# Fitting a helical minibinder to a YdhG-like domain

Aromatic side chains lie among polar and charged groups on the face of this target, a YdhG-like domain-containing protein from Actinomycetota. A binder has to cover nonpolar surface while compensating any polar group it takes out of water, and it has to do both from a nearly fixed backbone. Here the candidate is a minibinder of 74 residues with two helices.

Target sequence: MESVDEYLAAQPDANRKALDRIRKIVKKTLPGSEDAYSYAIIGFRYNKKFVIYISGWQDHLSFHGFSVPLGNELVAKYPAFLKLKGRTLHFQPKPDIPEQMVRELVLARVAELGL

Starting binder: QNKKKLSKKERKRKEKKEMIEMLEDIKEEALDDLKYRAKNGDPNSEQNRLMKKQKKKAKEEIDEEIEKLKKQLQ

All structures and binding outcomes here are computed predictions, with no assay behind them.

Binder helix 1 runs past target R87, H64, Y53 and W57, while helix 2 meets target A10, A40 and Y39. Each step mutates the reference, meaning the best design so far, and is compared with it. Mutated positions always belong to the binder.

## Step 1: E29L

E29, in helix 1, lies against target W57 and hydrogen-bonds to W57, H60 and S62. With leucine in its place, predicted affinity is higher, and the variant becomes the reference. L29 keeps only the packing against W57. The lost hydrogen bonds probably did not repay the cost of taking a carboxylate out of water, whereas leucine covers the indole without that penalty.

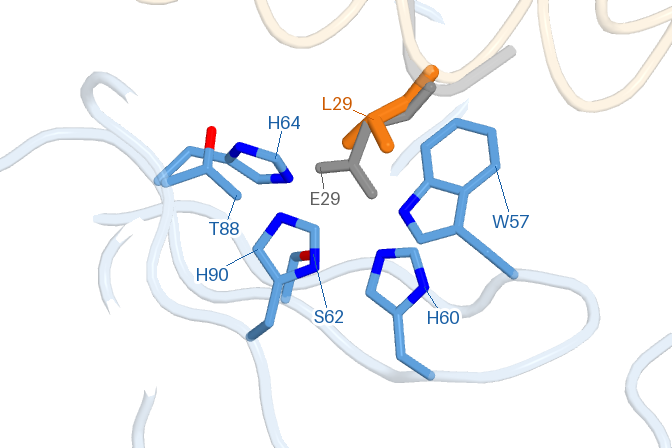
E29L near target W57, H60 and S62, with the old side chain gray, the new one orange and target residues blue. Each close-up shows one of several predicted models, with close polar atoms joined by dashes; the text goes by what most predictions agree on, which may be fewer bonds.

## Step 2: Q1N, A30F and L50F

A30, in helix 1, touches target W57. Neither the terminal Q1 nor L50, in helix 2, has a lasting contact. Predicted binding is improved, and all three mutations join E29L in the reference.

F30 reaches target A40 and I41 as well as W57, F50 settles against target Y7 and A10, and N1 stays free. Binder D33 and R37 gain hydrogen bonds to target Q58, and binder M51 replaces K55 against W57. Wider nonpolar coverage is the likely benefit, though it cannot be assigned to either ring alone.

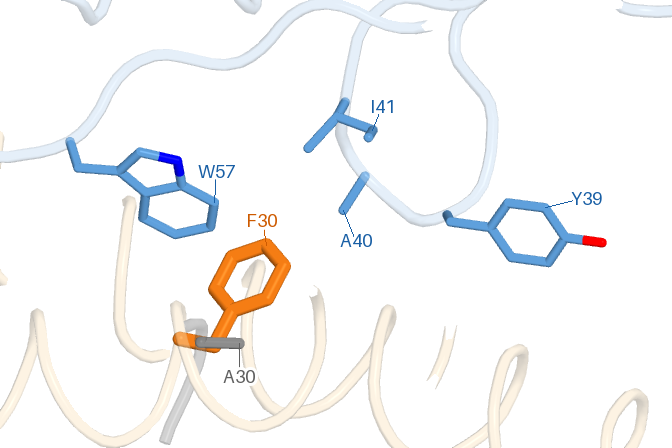
A30F beside target A40, I41 and W57.

## Step 3: M22F, I26V and I62Y

In helix 1, M22 rests on target Y53 and H64, and I26 on target I41 and H64. I62, in helix 2, meets target Y39. The variant ranks lower and is discarded.

F22 adds contacts with Y39 and I41, V26 keeps its partners, and Y62 hydrogen-bonds to the Y39 backbone. However, binder E61 loses its own bond to that backbone, F30 leaves I41 and M51 leaves W57. The new contacts seem to displace existing ones.

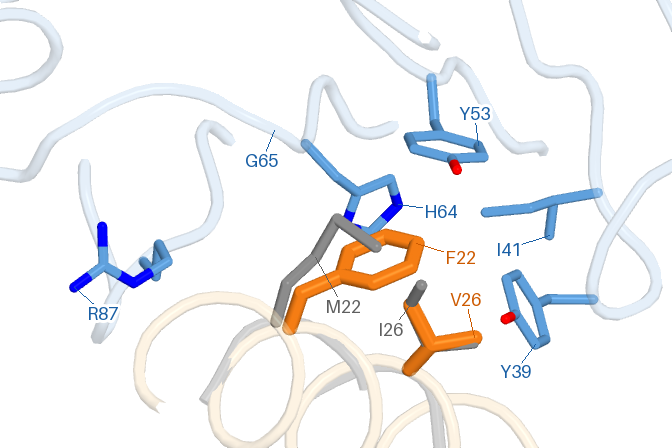
M22F and I26V among target Y39, I41, Y53 and H64.

## Step 4: M22F

Here only the methionine against target Y53 and H64 changes. Predicted affinity falls, so M22 stays. F22 retains both partners and adds target Y39, but binder D25 loses its hydrogen bond to target T88, F30 slips off target I41, and E65 leaves Y39. A rigid ring probably shifts the helix where flexible methionine can adapt.

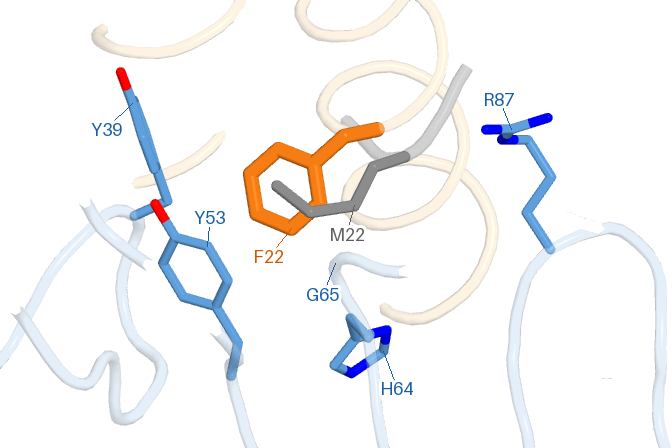
M22F with target Y39, Y53 and H64.

## Step 5: N2I, M22F and I62Y

N2, in the binder's terminal loop, has no steady partner, while M22 touches target Y53 and H64 and I62 touches target Y39. This combination is far inferior by the score and is dropped.

I2 stays free, and both new rings contact Y39. Binder I26 loses H64, F30 loses target I41, and E61 again loses its backbone hydrogen bond. Crowding around Y39 is plausible, but the contacts do not clearly explain why the loss exceeds that of step 3.

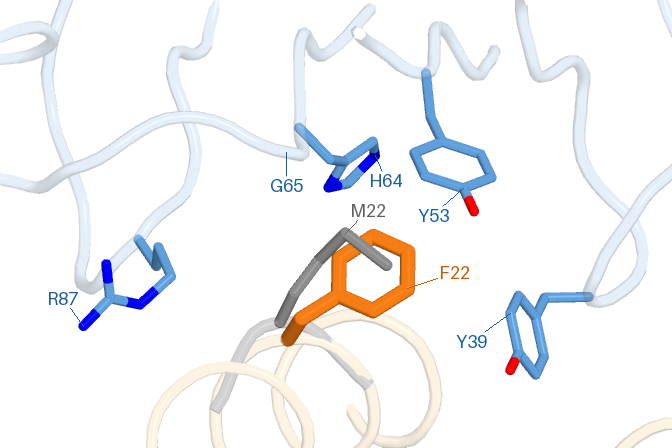
M22F near target Y39, Y53 and H64.

## Step 6: E18D

E18, in helix 1, lies along target R87. Shortening it leaves predicted binding essentially unchanged, and the reference stands. D18 keeps the contact and forms a salt bridge with R87. If this ion pair is exposed, competition from water would explain why it adds so little.

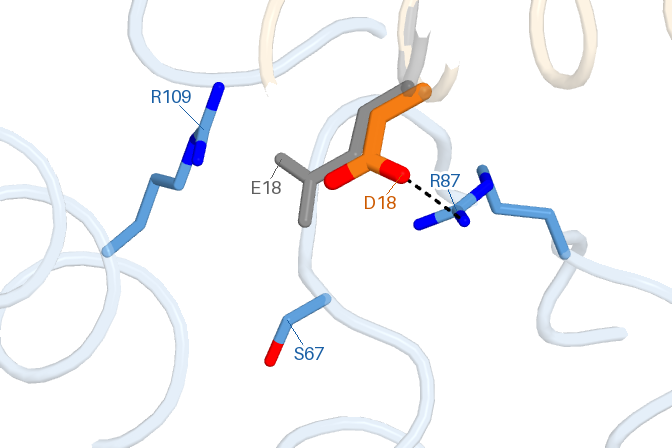
E18D with target S67, R87 and R109.

## Step 7: K3Y

K3 belongs to the terminal loop and holds no steady contact with the target. The tyrosine variant ranks about level and is not adopted. Y3 also finds no partner, so the change in chemistry apparently goes unnoticed at the interface.

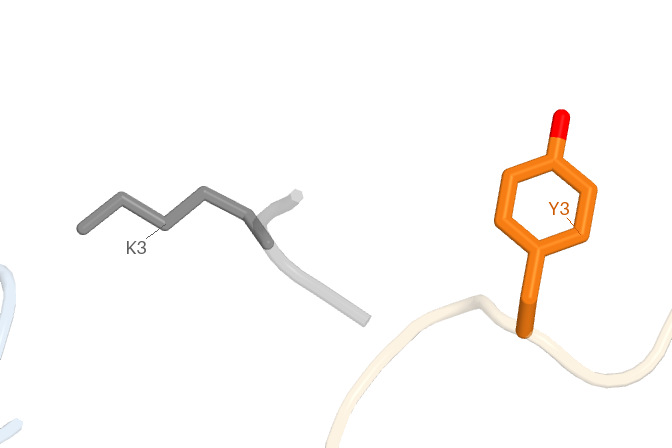
K3Y, with the old binder laid onto the new pose and no target residue close enough to draw.

## Step 8: I26N

I26 sits in helix 1 against target I41 and H64. With asparagine there, predicted affinity falls sharply, and isoleucine is retained. N26 hydrogen-bonds to H64 but no longer covers I41. The bonds from binder D25 to target T88 and from binder R37 to target Q58 also disappear. One polar bond seems poor compensation for placing an amide in a hydrophobic patch.

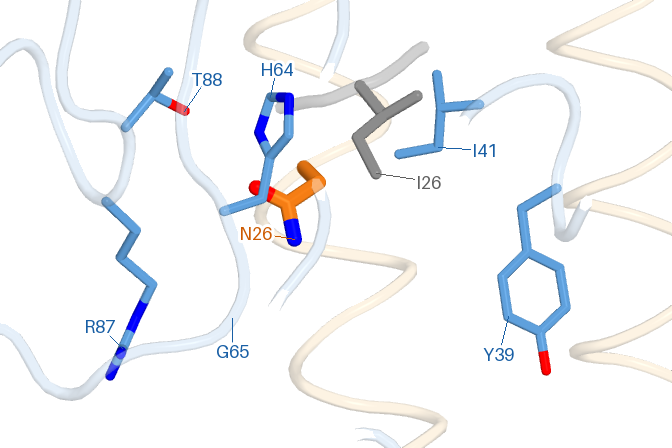
I26N among target I41, H64 and T88.

## Step 9: E18T, D33Y and E65I

E18 touches target R87, and E65, in helix 2, touches target Y39. D33, in helix 1, leans on target W57 and hydrogen-bonds to the backbone of Q58. Predicted binding is reduced, and none of the three is kept.

T18 only grazes R87, while I65 still meets Y39. Y33 contacts W57 and Q58 without the backbone bond, and binder R37 loses its bond to Q58 too. Weaker anchoring there may contribute, although binder F30 and F50 also lose some packing.

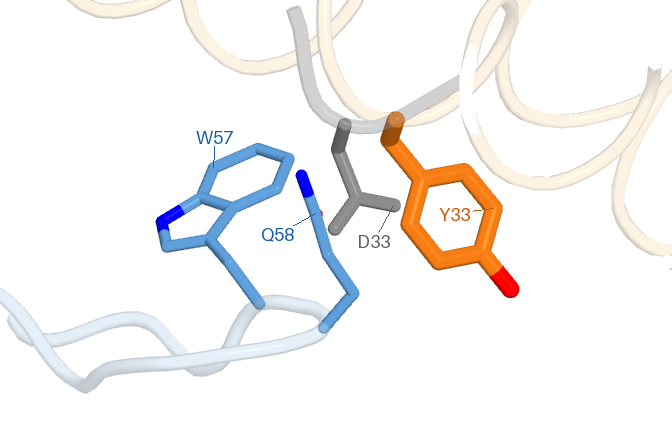
D33Y against target W57 and Q58.

## Step 10: N2I, E18D and E21G

N2 is free of the target. E18 and E21, in helix 1, both lie against target R87, with E21 forming a salt bridge. Predicted affinity hardly moves, and the reference is retained. I2 makes no contact, G21 scarcely reaches R87, and D18 now supplies the salt bridge. One acid may be standing in for the other.

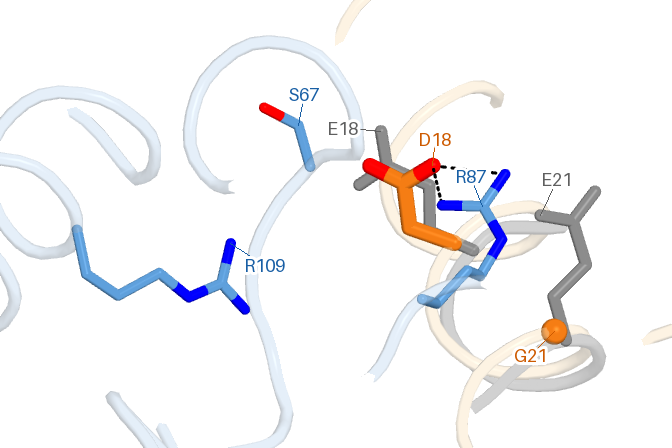
E18D and E21G near target S67, R87 and R109.

## Step 11: N2I

The terminal-loop asparagine, which has no regular partner, is now replaced alone. The variant is neither superior nor inferior by the score and is set aside. I2 likewise stays off the target, which suggests that it contributed little to the loss in step 5.

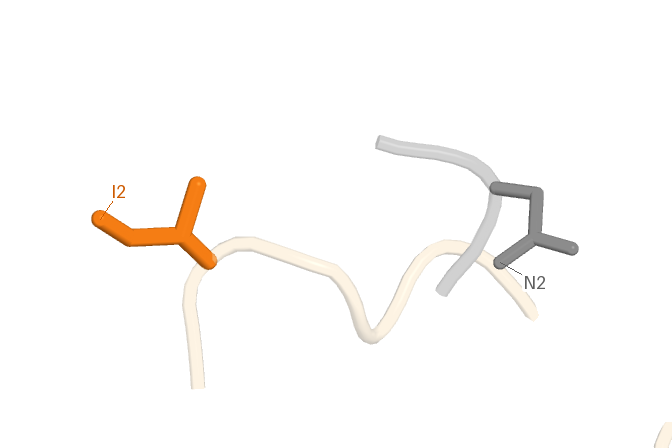
N2I, with the old binder superposed on the new pose and no target residue within drawing range.

## Step 12: R11E, F50P and E65A

R11, in helix 1, brushes target L113. F50 covers target Y7 and A10, and E65 lies on target Y39. The design ranks lower and is not carried forward.

E11 and P50 have no stable contacts, and A65 hardly reaches Y39. Binder M51 leaves target W57, and binder D33 and R37 lose their bonds to target Q58. Proline is a likely contributor because it removes the ring and can distort helix 2, but its effect is not isolated.

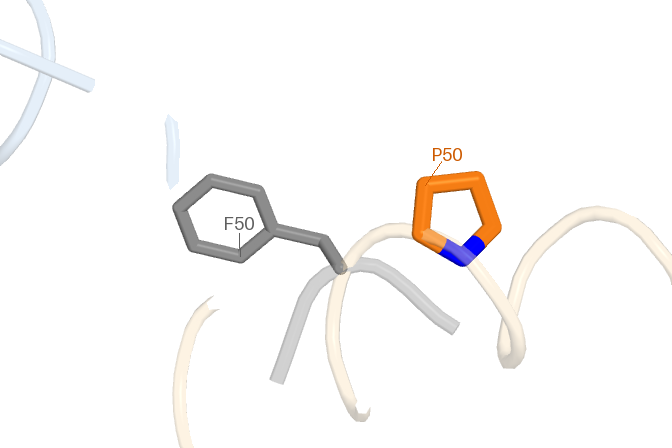
F50P, with the old binder overlaid on the new pose and no target residue near enough to show.

## Step 13: K3R, M22R and E65M

K3 has no partner, M22 rests on target Y53 and H64, and E65 meets target Y39. Predicted affinity is much lower, and the reference holds.

R3 stays free and M65 keeps Y39. R22 leaves both aromatic partners for target G65, bringing its charge close to target R109. Binder D25 exchanges its hydrogen bonds to target T88 and the R87 backbone for a salt bridge with R87. Lost packing and repulsion at position 22 offer the most plausible explanation.

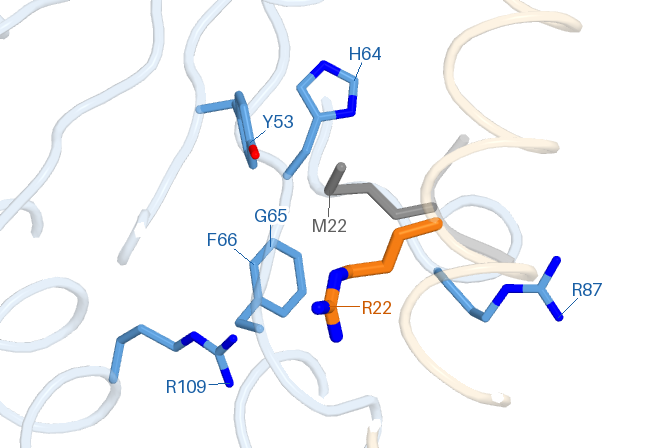
M22R among target Y53, H64, G65 and R109.

## Step 14: E21G

E21 lies against target R87 and pairs with its charge. Removing this side chain alone leaves predicted binding about the same, so the reference keeps E21. G21 makes only marginal contact, and binder E18 also comes away from R87. The salt bridge therefore appears dispensable even without the D18 replacement of step 10.

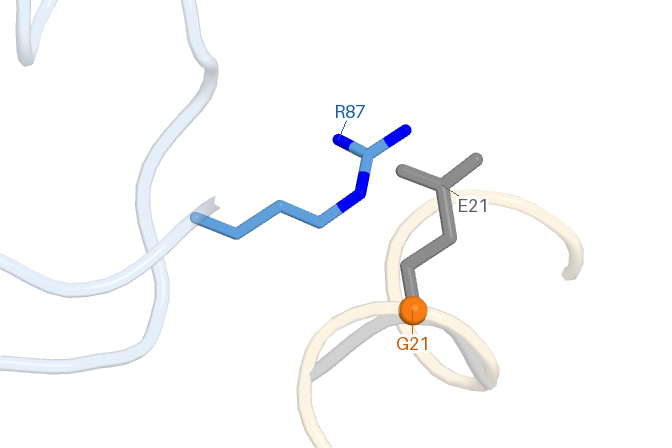
E21G next to target R87.

## Step 15: E18D, D33Q and Y36E

E18 touches target R87, and D33 contacts target W57 and bonds to the Q58 backbone. Y36, further along helix 1, covers target Q58 and D59. The result is inferior by the score and is discarded.

D18 pairs with R87, Q33 keeps W57 but loses the backbone bond, and E36 only skims Q58. Binder R37 loses its bond to Q58, and F50 leaves target Y7 and A10. Since E18D alone was neutral, the cost probably comes from position 33, position 36 or both.

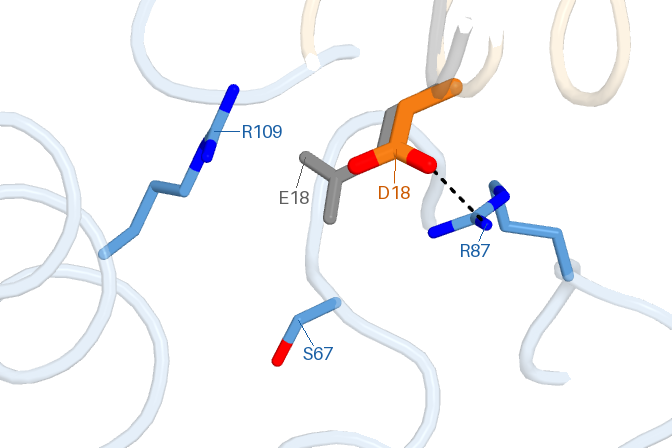
E18D in the vicinity of target S67, R87 and R109.

## Step 16: M51L

M51 reaches from helix 2 to target W57. Predicted affinity falls with leucine, and methionine stays. L51 makes no lasting contact, binder F50 leaves target Y7 and A10, and binder Q54 loses its hydrogen bond to target Y37. The shorter, branched chain seems unable to reach the indole, loosening this stretch of helix despite being similarly hydrophobic.

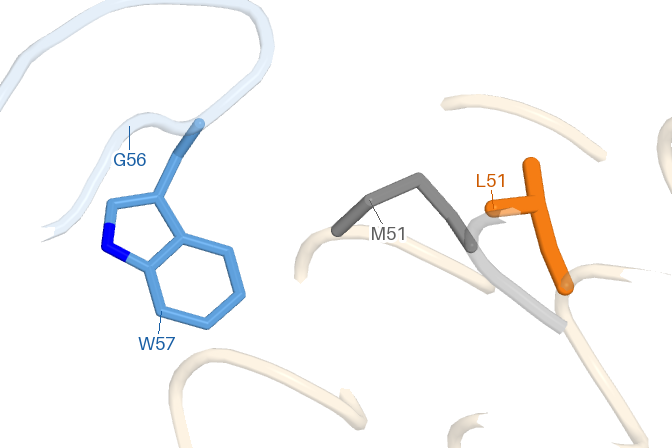
M51L with target G56 and W57.

## Step 17: L29Y, Q47V and K57M

L29 lies on target W57. In helix 2, Q47 lightly touches target A10, Q11 and P12, and K57 forms a salt bridge with target E2. The variant ranks far lower and is dropped.

Y29 spreads across target W57, H60, H64, T88 and H90, hydrogen-bonding to H90, while V47 and M57 lose touch with the target. Binder F30 leaves target I41, and R37 loses its bond to target Q58. Tyrosine may be too bulky here, though the missing salt bridge could also matter.

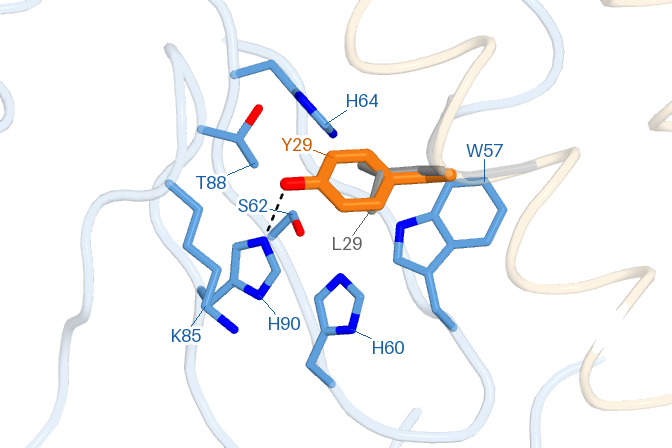
L29Y among target W57, H60, H64, T88 and H90.

## Step 18: L29V, F50I and M51N

L29 and M51 both contact target W57, and F50 covers target Y7 and A10. Predicted binding is greatly reduced, and no mutation is kept.

V29 still touches W57, but I50 and N51 have no steady partners. Binder F30 loses target I41, and the hydrogen bonds from binder D25 to target T88 and from binder Q54 to target Y37 vanish. Shrinking several nonpolar side chains together probably leaves both helices poorly seated.

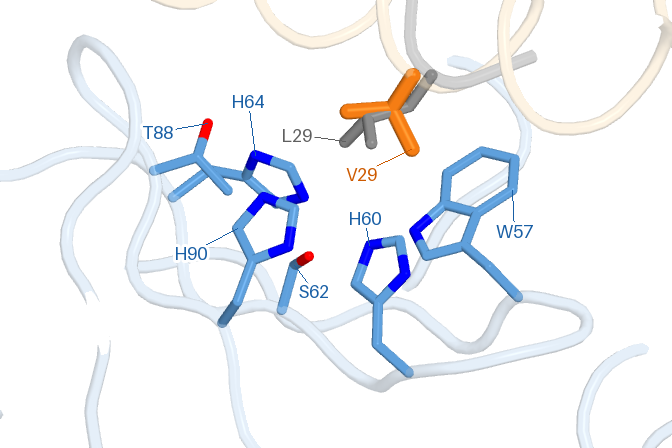
L29V near target W57, H60 and S62.

## Step 19: R11K, D33E and Q54H

R11 grazes target L113, and D33 touches target W57 and bonds to the Q58 backbone. Q54, in helix 2, hydrogen-bonds to target Y37. Predicted affinity is lower, so the reference is unchanged.

K11 has no partner, but E33 and H54 preserve the hydrogen bonds and add packing, on Q58 and on target Y37 and A40 respectively. Binder R37 loses its bond to Q58, and M51 leaves W57. The larger side chains may disturb their neighbors, although no single cause is established.

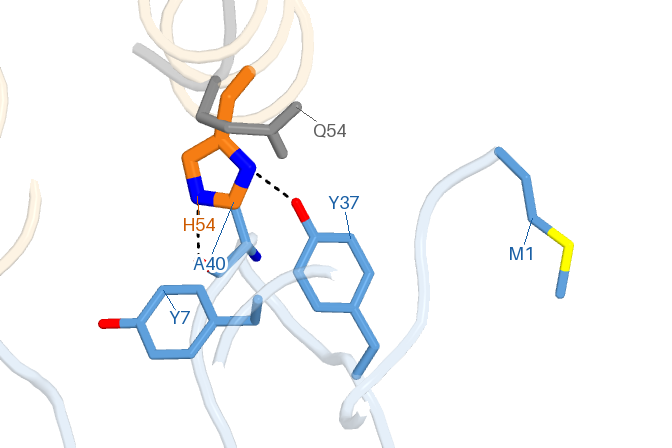
Q54H beside target Y7, Y37 and A40.

## The resulting design

The best design is the reference from step 2, carrying Q1N, E29L, A30F and L50F. It ranks higher than the starting binder, and its interface is predicted with confidence.

Final binder: NNKKKLSKKERKRKEKKEMIEMLEDIKELFLDDLKYRAKNGDPNSEQNRFMKKQKKKAKEEIDEEIEKLKKQLQ

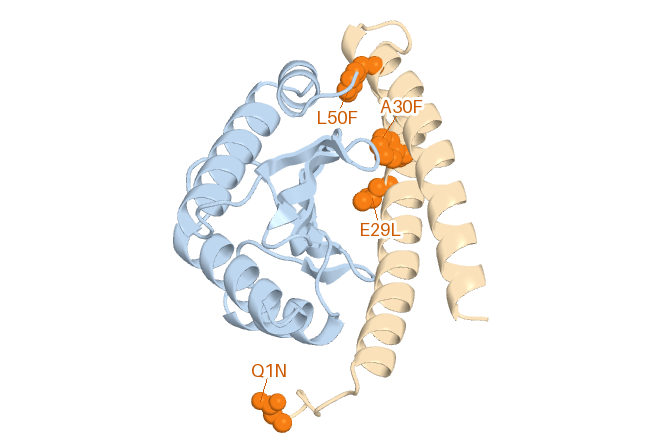
The final complex, with the target pale blue, the binder pale orange and side chains that differ from the start as orange spheres.

## What the target asks of a binder

The predictions favor a closely fitted nonpolar core. Single mutations support flexible methionine at binder position 22 against target Y53 and H64, isoleucine at 26 against target I41 and H64, and leucine at 29 and methionine at 51 against target W57. Phenylalanines at 30 and 50 extend the coverage to target A40, I41, Y7 and A10, though their support comes only from combined mutations.

Around this core, the favored design keeps hydrogen bonds from binder D25 to target R87 and T88, from D33 and R37 to target Q58, from Q54 to target Y37, and from E61 to target Y39. Their individual worth is untested, but lower-ranking variants repeatedly lose one or more. Binder positions 2 and 3 and the acids at 18 and 21 appear tolerant of change.

The predictions argue against asparagine at 26, glutamate at 29, a ring at 22 and leucine at 51. Less directly, they disfavor positive charge at 22, tyrosine at 29 or 62, and loss of the ring at 50. At this site, they favor side chains that cover the target's nonpolar surface while leaving neighboring contacts in place.